Q: What surface of the target does the binder cover?

A: The target is an Spx/MgsR family RNA polymerase-binding regulatory protein from Aestuariivirga sp. The binder, a nanobody, covers a helix near its N-terminus and the loops at either end. All structures and outcomes here are computed, with nothing measured in a laboratory.

Q: Here is the target sequence: MTIKLYGLSKCSTCQKATGWLDEHEIKHSFSDVKDNPVTKEQVATWSKSLGGWEKMINKAGYTWRGLPPEKTANLTEAKAVALAVANPSLIRRPLIEHKDGSVTVGFSKKIQDLLA

And the starting nanobody: QVQLVESGGGSVQAGGSLRLSCAASGKFSRLKVHGWFRQAPGKEREGVAALNLYDDSTYYADSVKGRFTVSLDNAKNTVYLQMNSLKPEDTALYYCAALFYYDGSMLDSSKWKYWGQGTQVTVSA

Backbone model:
């Protein structure tokens, strides 16, 4: 099973992650979520693995701030998953599916140590 | 084993052209950030051109804009620097450089990790 990354090709953290994996000769794949739409099933699985939608969705970015308040109020898991499918840039980047089936977001030193 | 290899240097009269090549092999064939630097005797190494394959952006020093073009041949894992309208002040040892990802200023040579050995370009008046 290979490491799978999801994000945006123009995102600097995604570039750092893929470049770091290449430099360390760690086999992986990268999927740009604007070019390859995510499915409801994928996003629901990611959210569950992360411990809930709030761990998966980036509230600090332009996309969240640009949403109408009624779309972000009182989110359930189901509503948050649907919102992320419709607006994949909301998903924290890179989202990484590890060989053991676990999921992380971002590319912190802790994640780098896990992969080394 | 040598991982980045420059070629294409030589002597040319002012107004002439040269094309430099930088071939990469092994894990270095997956490098996504490429640069060309040059150093004349008694001067600091300076950035000339750069290519970021993640977003296809290019960068050129002001002294070479409109005369030099950086490009990539994916099939050969080779980066080129096309140098047109050459001037005596372009005389220098030219280095290719590369990174797996970039985290800094494109012109700051201290931020570049992988380097070739250099190829001499001499432009006579």
């Amino acid at each position: 099973m290979t490491i799978k990354l999801y994000g945006l090709s123009k995102c600097s953290t995604c570039q750092k992650a893929t470049g770091w994996l290449d430099e360390h000769e760690i086999k992986h794949s990268f999927s740009d979520v604007k070019d390859n739409p995510v499915t409801k099933e994928q996003v629901a699985t990611w959210s569950k693995s992360l411990g809930g939608w709030e761990k998966m969705i980036n509230k600090a970015g332009y996309t969240w701030r640009g949403l109408p308040p009624e779309k972000t109020a009182n989110l359930t898991e189901a509503k948050a998953v649907a919102l992320a499918v419709a607006n994949p840039s909301l998903i924290r980047r890179p989202l990484i599916e590890h060989k053991d089936g676990s999921v992380t977001v971002g590319f912190s030193k802790k994640i780098q140590d896990l992969l080394a | 084993q040598v991982q980045l290899v420059e070629s294409g240097g030589g002597s040319v009269q002012a107004g002439g052209s040269l094309r430099l090549s930088c071939a990469a092999s092994g894990k270095f064939s997956r490098l996504k950030v490429h640069g060309w630097f040059r150093q004349a005797p008694g001067k600091e190494r300076e950035g000339v051109a750069a290519l970021n394959l993640y977003d296809d952006s290019t960068y050129y020093a002001d002294s070479v804009k409109g005369r030099f073009t950086v490009s990539l041949d994916n099939a050969k894992n080779t980066v080129y620097l096309q140098m047109n309208s050459l001037k005596p002040e372009d005389t220098a040892l030219y280095y290719c450089a590369a990174l797996f990802y970039y985290d800094g200023s494109m012109l700051d040579s201290s931020k570049w990790k992988y380097w070739g050995q250099g190829t001499q370009v001499t432009v006579s008046a």

Numbering sequentially along each chain, without an antibody scheme, how do they meet?

A: The helix runs from basic target residues, Lys10 just before it and Lys16, past Gly19 to the acidic Asp22 and Glu23, with Glu25 just beyond. The nanobody's CDR1 and CDR3 reach the acidic end, CDR3 also covers the middle, and CDR2 lies toward the basic end. Each mutant is compared with the parent sequence, the best design so far.

Q: What do p.Arg30Asp in CDR1 and p.Phe100Gln in CDR3 do?

A: The mutant is predicted to bind much more weakly. Arg30 forms a salt bridge with target Asp22, while Phe100 rests on target Gly19, Asp22 and Glu23. Aspartate probably brings charge repulsion, and glutamine lacks a flat ring to cover glycine. The mutant has no reliable placement, so its own contacts are unknown.

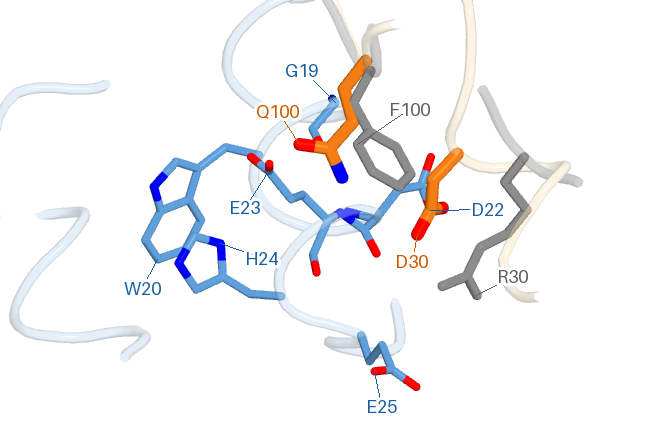
The p.Arg30Asp and p.Phe100Gln mutant is laid onto the parent's pose near target Gly19, Asp22 and Glu23, with old side chains gray, new ones orange and target residues blue. Throughout, dashed lines are the polar contacts of just the one model drawn; a bond that most other predictions lack is treated as absent in the text.

Q: And p.Arg30Val with the CDR3 mutations p.Tyr101Phe and p.Tyr114Phe?

A: Predicted binding is weaker. In the parent, Tyr101 lies against target Lys16, Gly19 and Trp20, and Tyr114 hydrogen-bonds to target Glu23. Both rings survive without their hydroxyls, and valine cannot form a salt bridge. Lost polar contacts may be responsible, though the pose is uncertain.

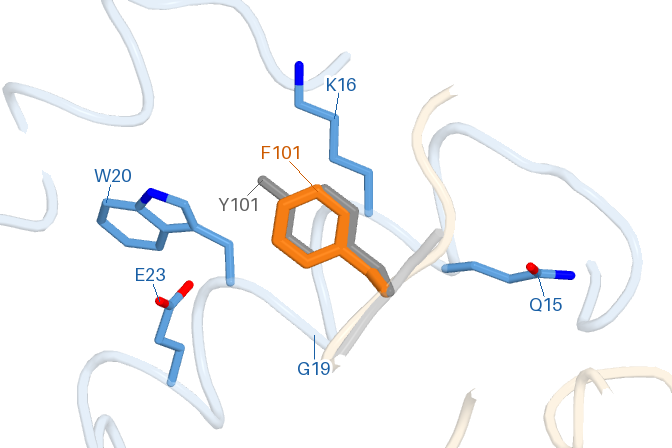
The p.Tyr101Phe site is shown with target Lys16, Gly19 and Trp20.

Q: How about p.Leu53Trp in CDR2 and p.Ser110Glu in CDR3?

A: They give a predicted loss. Neither original residue steadily touches the target, and the mutant's position is unclear, so contacts offer no explanation.

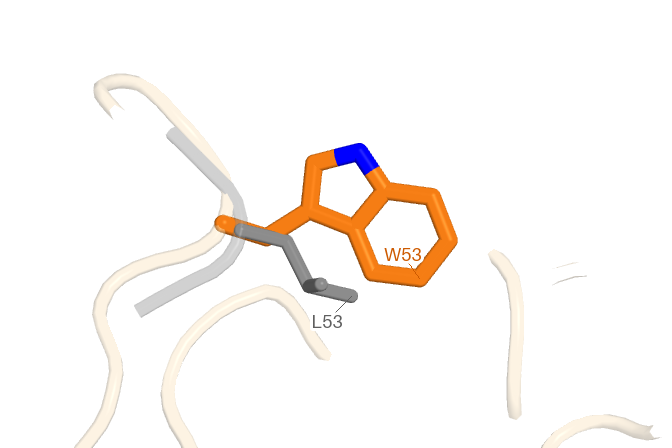
The p.Leu53Trp site is shown, with no target residue near enough to draw.

Q: What happens with p.Asn52Thr in CDR2 and p.Tyr101Glu?

A: The pair is predicted to be strongly deleterious. Asn52 only grazes target Gln15, so the loss of Tyr101's broad ring is the likelier cause. Without a dependable pose, that remains an inference.

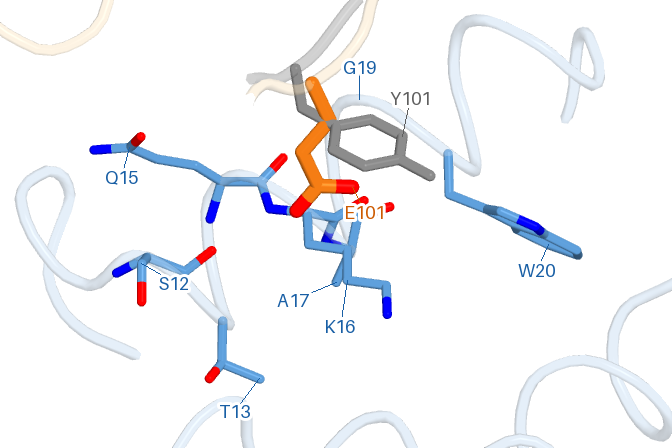
The p.Tyr101Glu mutant is overlaid on the parent's pose beside target Lys16, Gly19 and Trp20.

Q: Next, p.Asp55Ala in CDR2 with p.Phe100Leu?

A: Predicted binding is far weaker, with no settled pose. Asp55 sits against target Lys10, and alanine removes that complementary charge. Leucine keeps position 100 hydrophobic but may cover the helix less well than a flat ring.

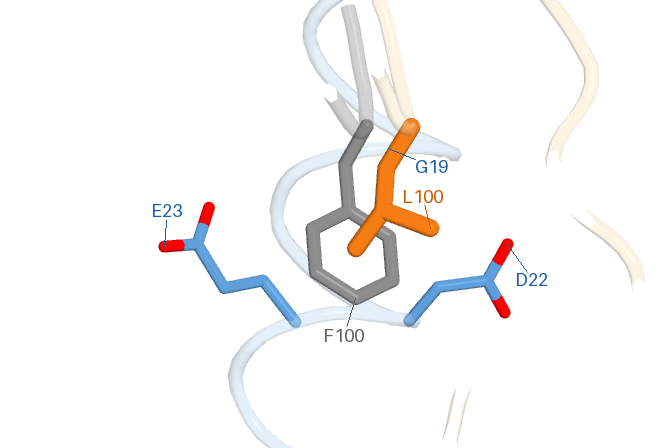
The p.Phe100Leu site appears with target Gly19, Asp22 and Glu23.

Q: What of p.Tyr101Asp and p.Tyr114Asn?

A: A large loss is predicted. The mutant cannot be placed with confidence, but these short side chains probably reach neither the patch around target Trp20 nor Tyr114's partner, target Glu23.

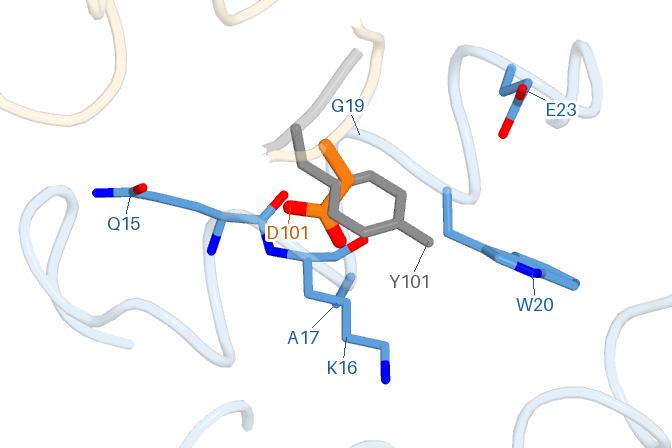
The p.Tyr101Asp mutant is superimposed on the parent's pose near target Lys16, Gly19 and Trp20.

Q: And p.Lys27Asn in CDR1 with p.Tyr101Asn?

A: This mutant is predicted to bind far more weakly, and its pose is unresolved. Lys27 hydrogen-bonds to the backbone of target Glu23 and leans on Glu25; asparagine lacks its reach and charge. Since Asn101 is neutral, an added negative charge is unlikely to be the whole problem at position 101.

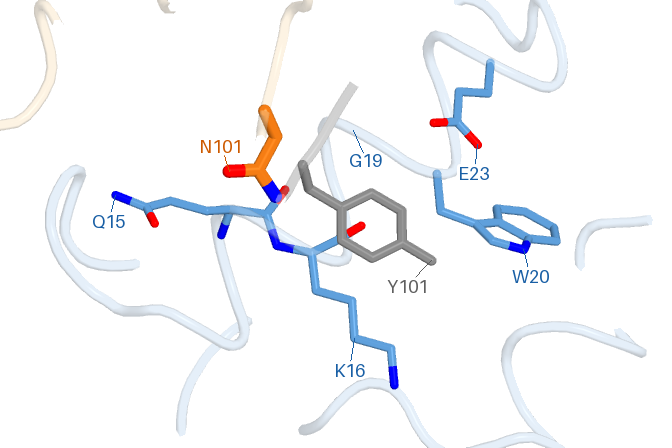
The p.Tyr101Asn site is drawn with target Lys16, Gly19 and Trp20.

Q: What if p.Tyr101Asp comes with p.Lys113Asn in CDR3?

A: That is predicted to be highly deleterious. Besides losing the ring, the binder gives up the lysine that forms a salt bridge with target Glu23. No trustworthy pose emerges, and the two effects cannot be separated.

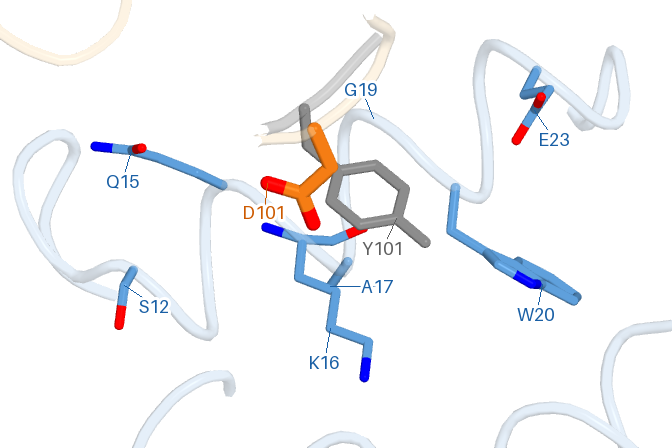
The p.Tyr101Asp mutant is set on the parent's pose by target Lys16, Trp20 and Glu23.

Q: How do p.Arg30Tyr, p.Asp55Glu and p.Phe100His fare?

A: They bring a large predicted loss. Tyrosine has no positive charge for target Asp22, glutamate lengthens the side chain facing Lys10, and histidine offers Gly19 a smaller, more polar ring. Any could matter, and the model finds no clear pose.

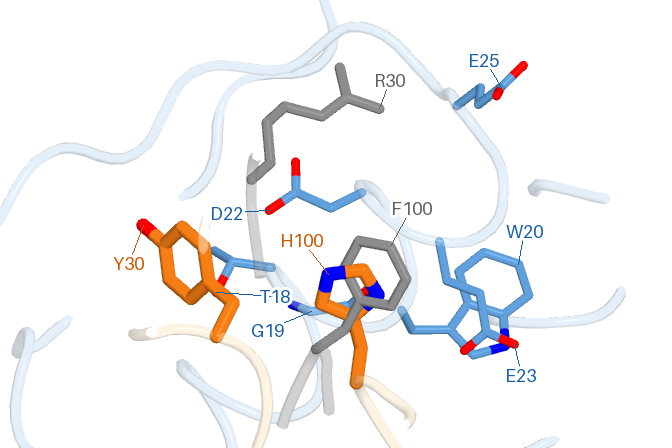
The p.Arg30Tyr and p.Phe100His sites are shown with target Gly19, Asp22 and Glu23.

Q: What about p.Arg30Lys with p.Met106Gly in CDR3?

A: The mutant is predicted to bind more tightly and becomes the parent sequence. Lys30 keeps arginine's packing and salt bridge with target Asp22, consistent with positive charge suiting this spot. Position 106 has no steady target contact before or after, so the contacts do not explain the gain.

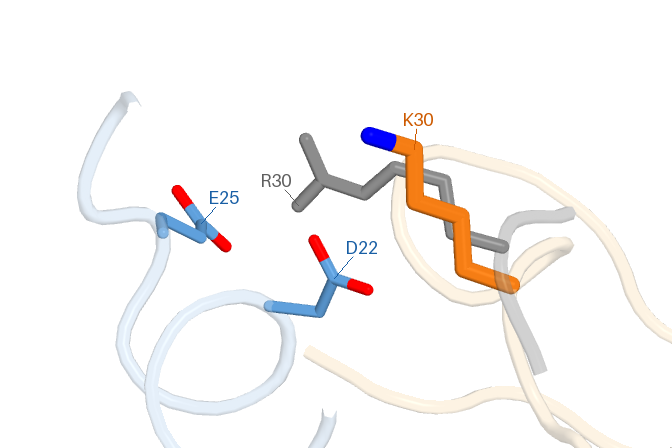
The p.Arg30Lys site is shown beside target Asp22 and Glu25.

Q: And p.Lys30Arg with p.Asp108Gly in CDR3?

A: Predicted binding is weaker, so Lys30 and Asp108 stay. Arginine makes the same salt bridge with target Asp22, and position 108 remains out of steady contact. Lysine may be preferable, but the second mutation leaves that unsettled.

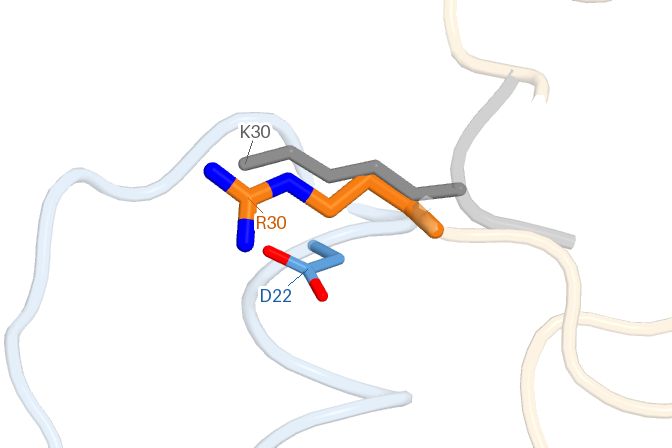
The p.Lys30Arg site appears next to target Asp22.

Q: What comes of p.Leu53Ala with the CDR3 mutations p.Leu99Ala and p.Tyr102Val?

A: They give a large predicted gain and enter the parent sequence. None of these positions steadily touches the target, yet the pose shifts. Binder Asn52 gains a hydrogen bond to target Gln15. Binder Tyr54 now packs against target Thr18 and moves its backbone hydrogen bond from target Gln15 to Gly19, while Tyr101 leaves Gly19 and Trp20. Smaller side chains may let the loops settle differently, though no single mutation can be credited.

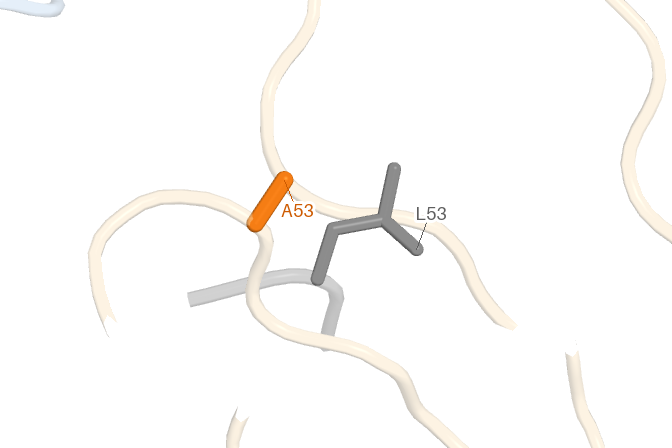
The p.Leu53Ala site is shown, with no target residue within drawing range.

Q: How about p.Asp55Tyr and p.Tyr101Thr?

A: Predicted binding is much weaker. In this parent, Asp55 touches target Lys10 and hydrogen-bonds to Gln15, and Tyr101 lies along target Gln15 and Lys16. Replacing a small acid with a ring, and a ring with a short side chain, plausibly disturbs both patches, though the new pose is unreliable.

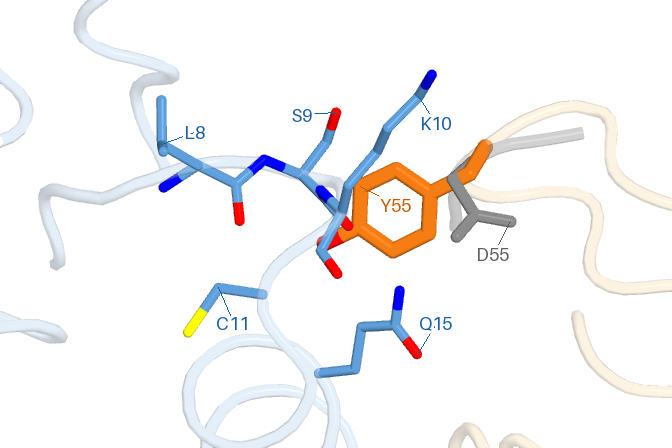
The p.Asp55Tyr mutant is laid over the parent's pose near target Lys10 and Gln15.

Q: And p.Ser105Asp with p.Trp112Tyr, both in CDR3?

A: They are predicted to be beneficial and are carried forward. Neither position holds a steady target contact in either design, so the interface does not reveal why.

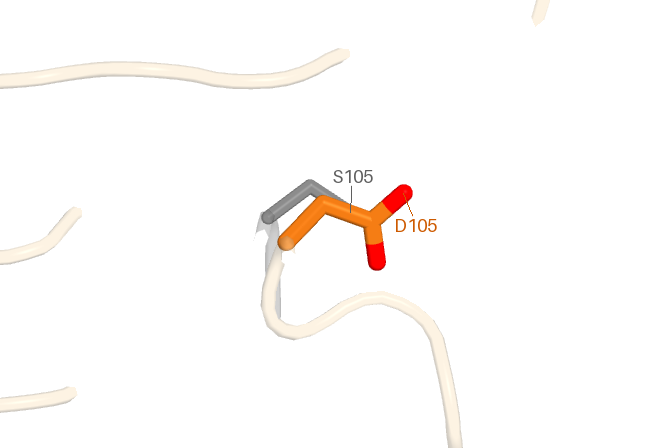
The p.Ser105Asp site is shown, with no target residue close enough to include.

Q: What do p.Tyr54Asn in CDR2 and p.Phe100Trp do?

A: The mutant is predicted to bind much more weakly. Asn54 still touches target Gln15 but loses Thr18 and the hydrogen bond to Gly19's backbone. Trp100 keeps phenylalanine's partners, which points toward position 54, although tryptophan's bulk may also contribute.

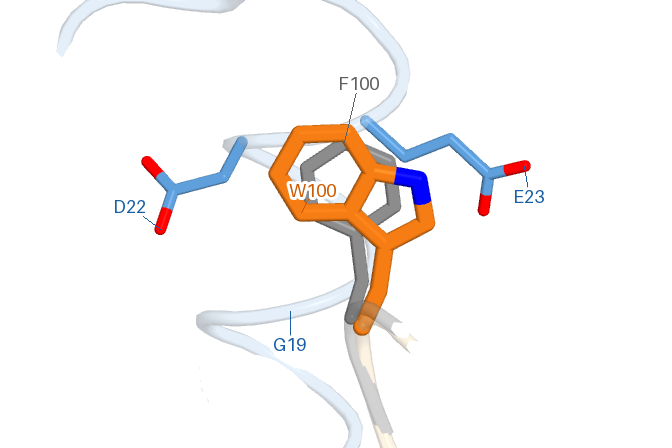
The p.Phe100Trp site is drawn with target Gly19, Asp22 and Glu23.

Q: Which design is best overall?

A: The one carrying p.Arg30Lys, p.Leu53Ala, p.Leu99Ala, p.Tyr102Val, p.Ser105Asp, p.Met106Gly and p.Trp112Tyr. It is predicted to bind far more tightly than the start, with a confidently modelled interface.

Its sequence is: QVQLVESGGGSVQAGGSLRLSCAASGKFSKLKVHGWFRQAPGKEREGVAALNAYDDSTYYADSVKGRFTVSLDNAKNTVYLQMNSLKPEDTALYYCAAAFYVDGDGLDSSKYKYWGQGTQVTVSA

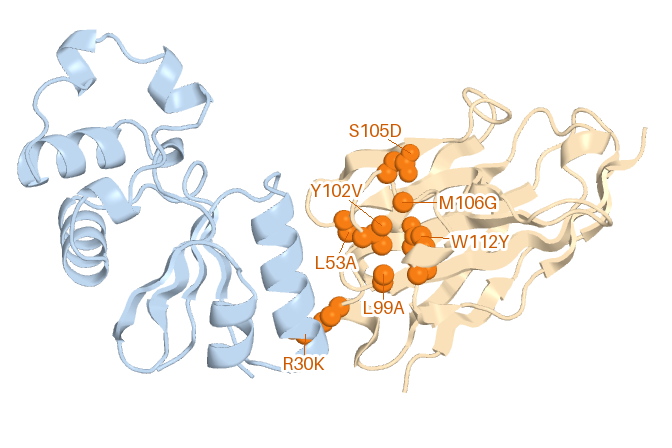
The final complex shows the target in pale blue, the binder in pale orange and side chains differing from the start as orange spheres.

Q: What does this target want from a binder?

A: The predictions favor positive side chains at the acidic end: binder Lys27, Lys30 and Lys113 pair with target Glu25, Asp22 and Glu23, respectively. Along the helix they favor aromatic rings, with Phe100 over target Gly19, Tyr54 against Gln15 and Thr18, and Tyr101 along Gln15 and Lys16. Small polar side chains suit the other end, where binder Asn52 and Asp55 hydrogen-bond to target Gln15 and Asp55 meets Lys10.

The predicted gains keep this chemistry and mostly alter positions outside the contacts, often by shrinking them. Because mutations always come in combination, individual roles are inferred, but the predictions argue against removing those charges or replacing the rings with small or polar side chains.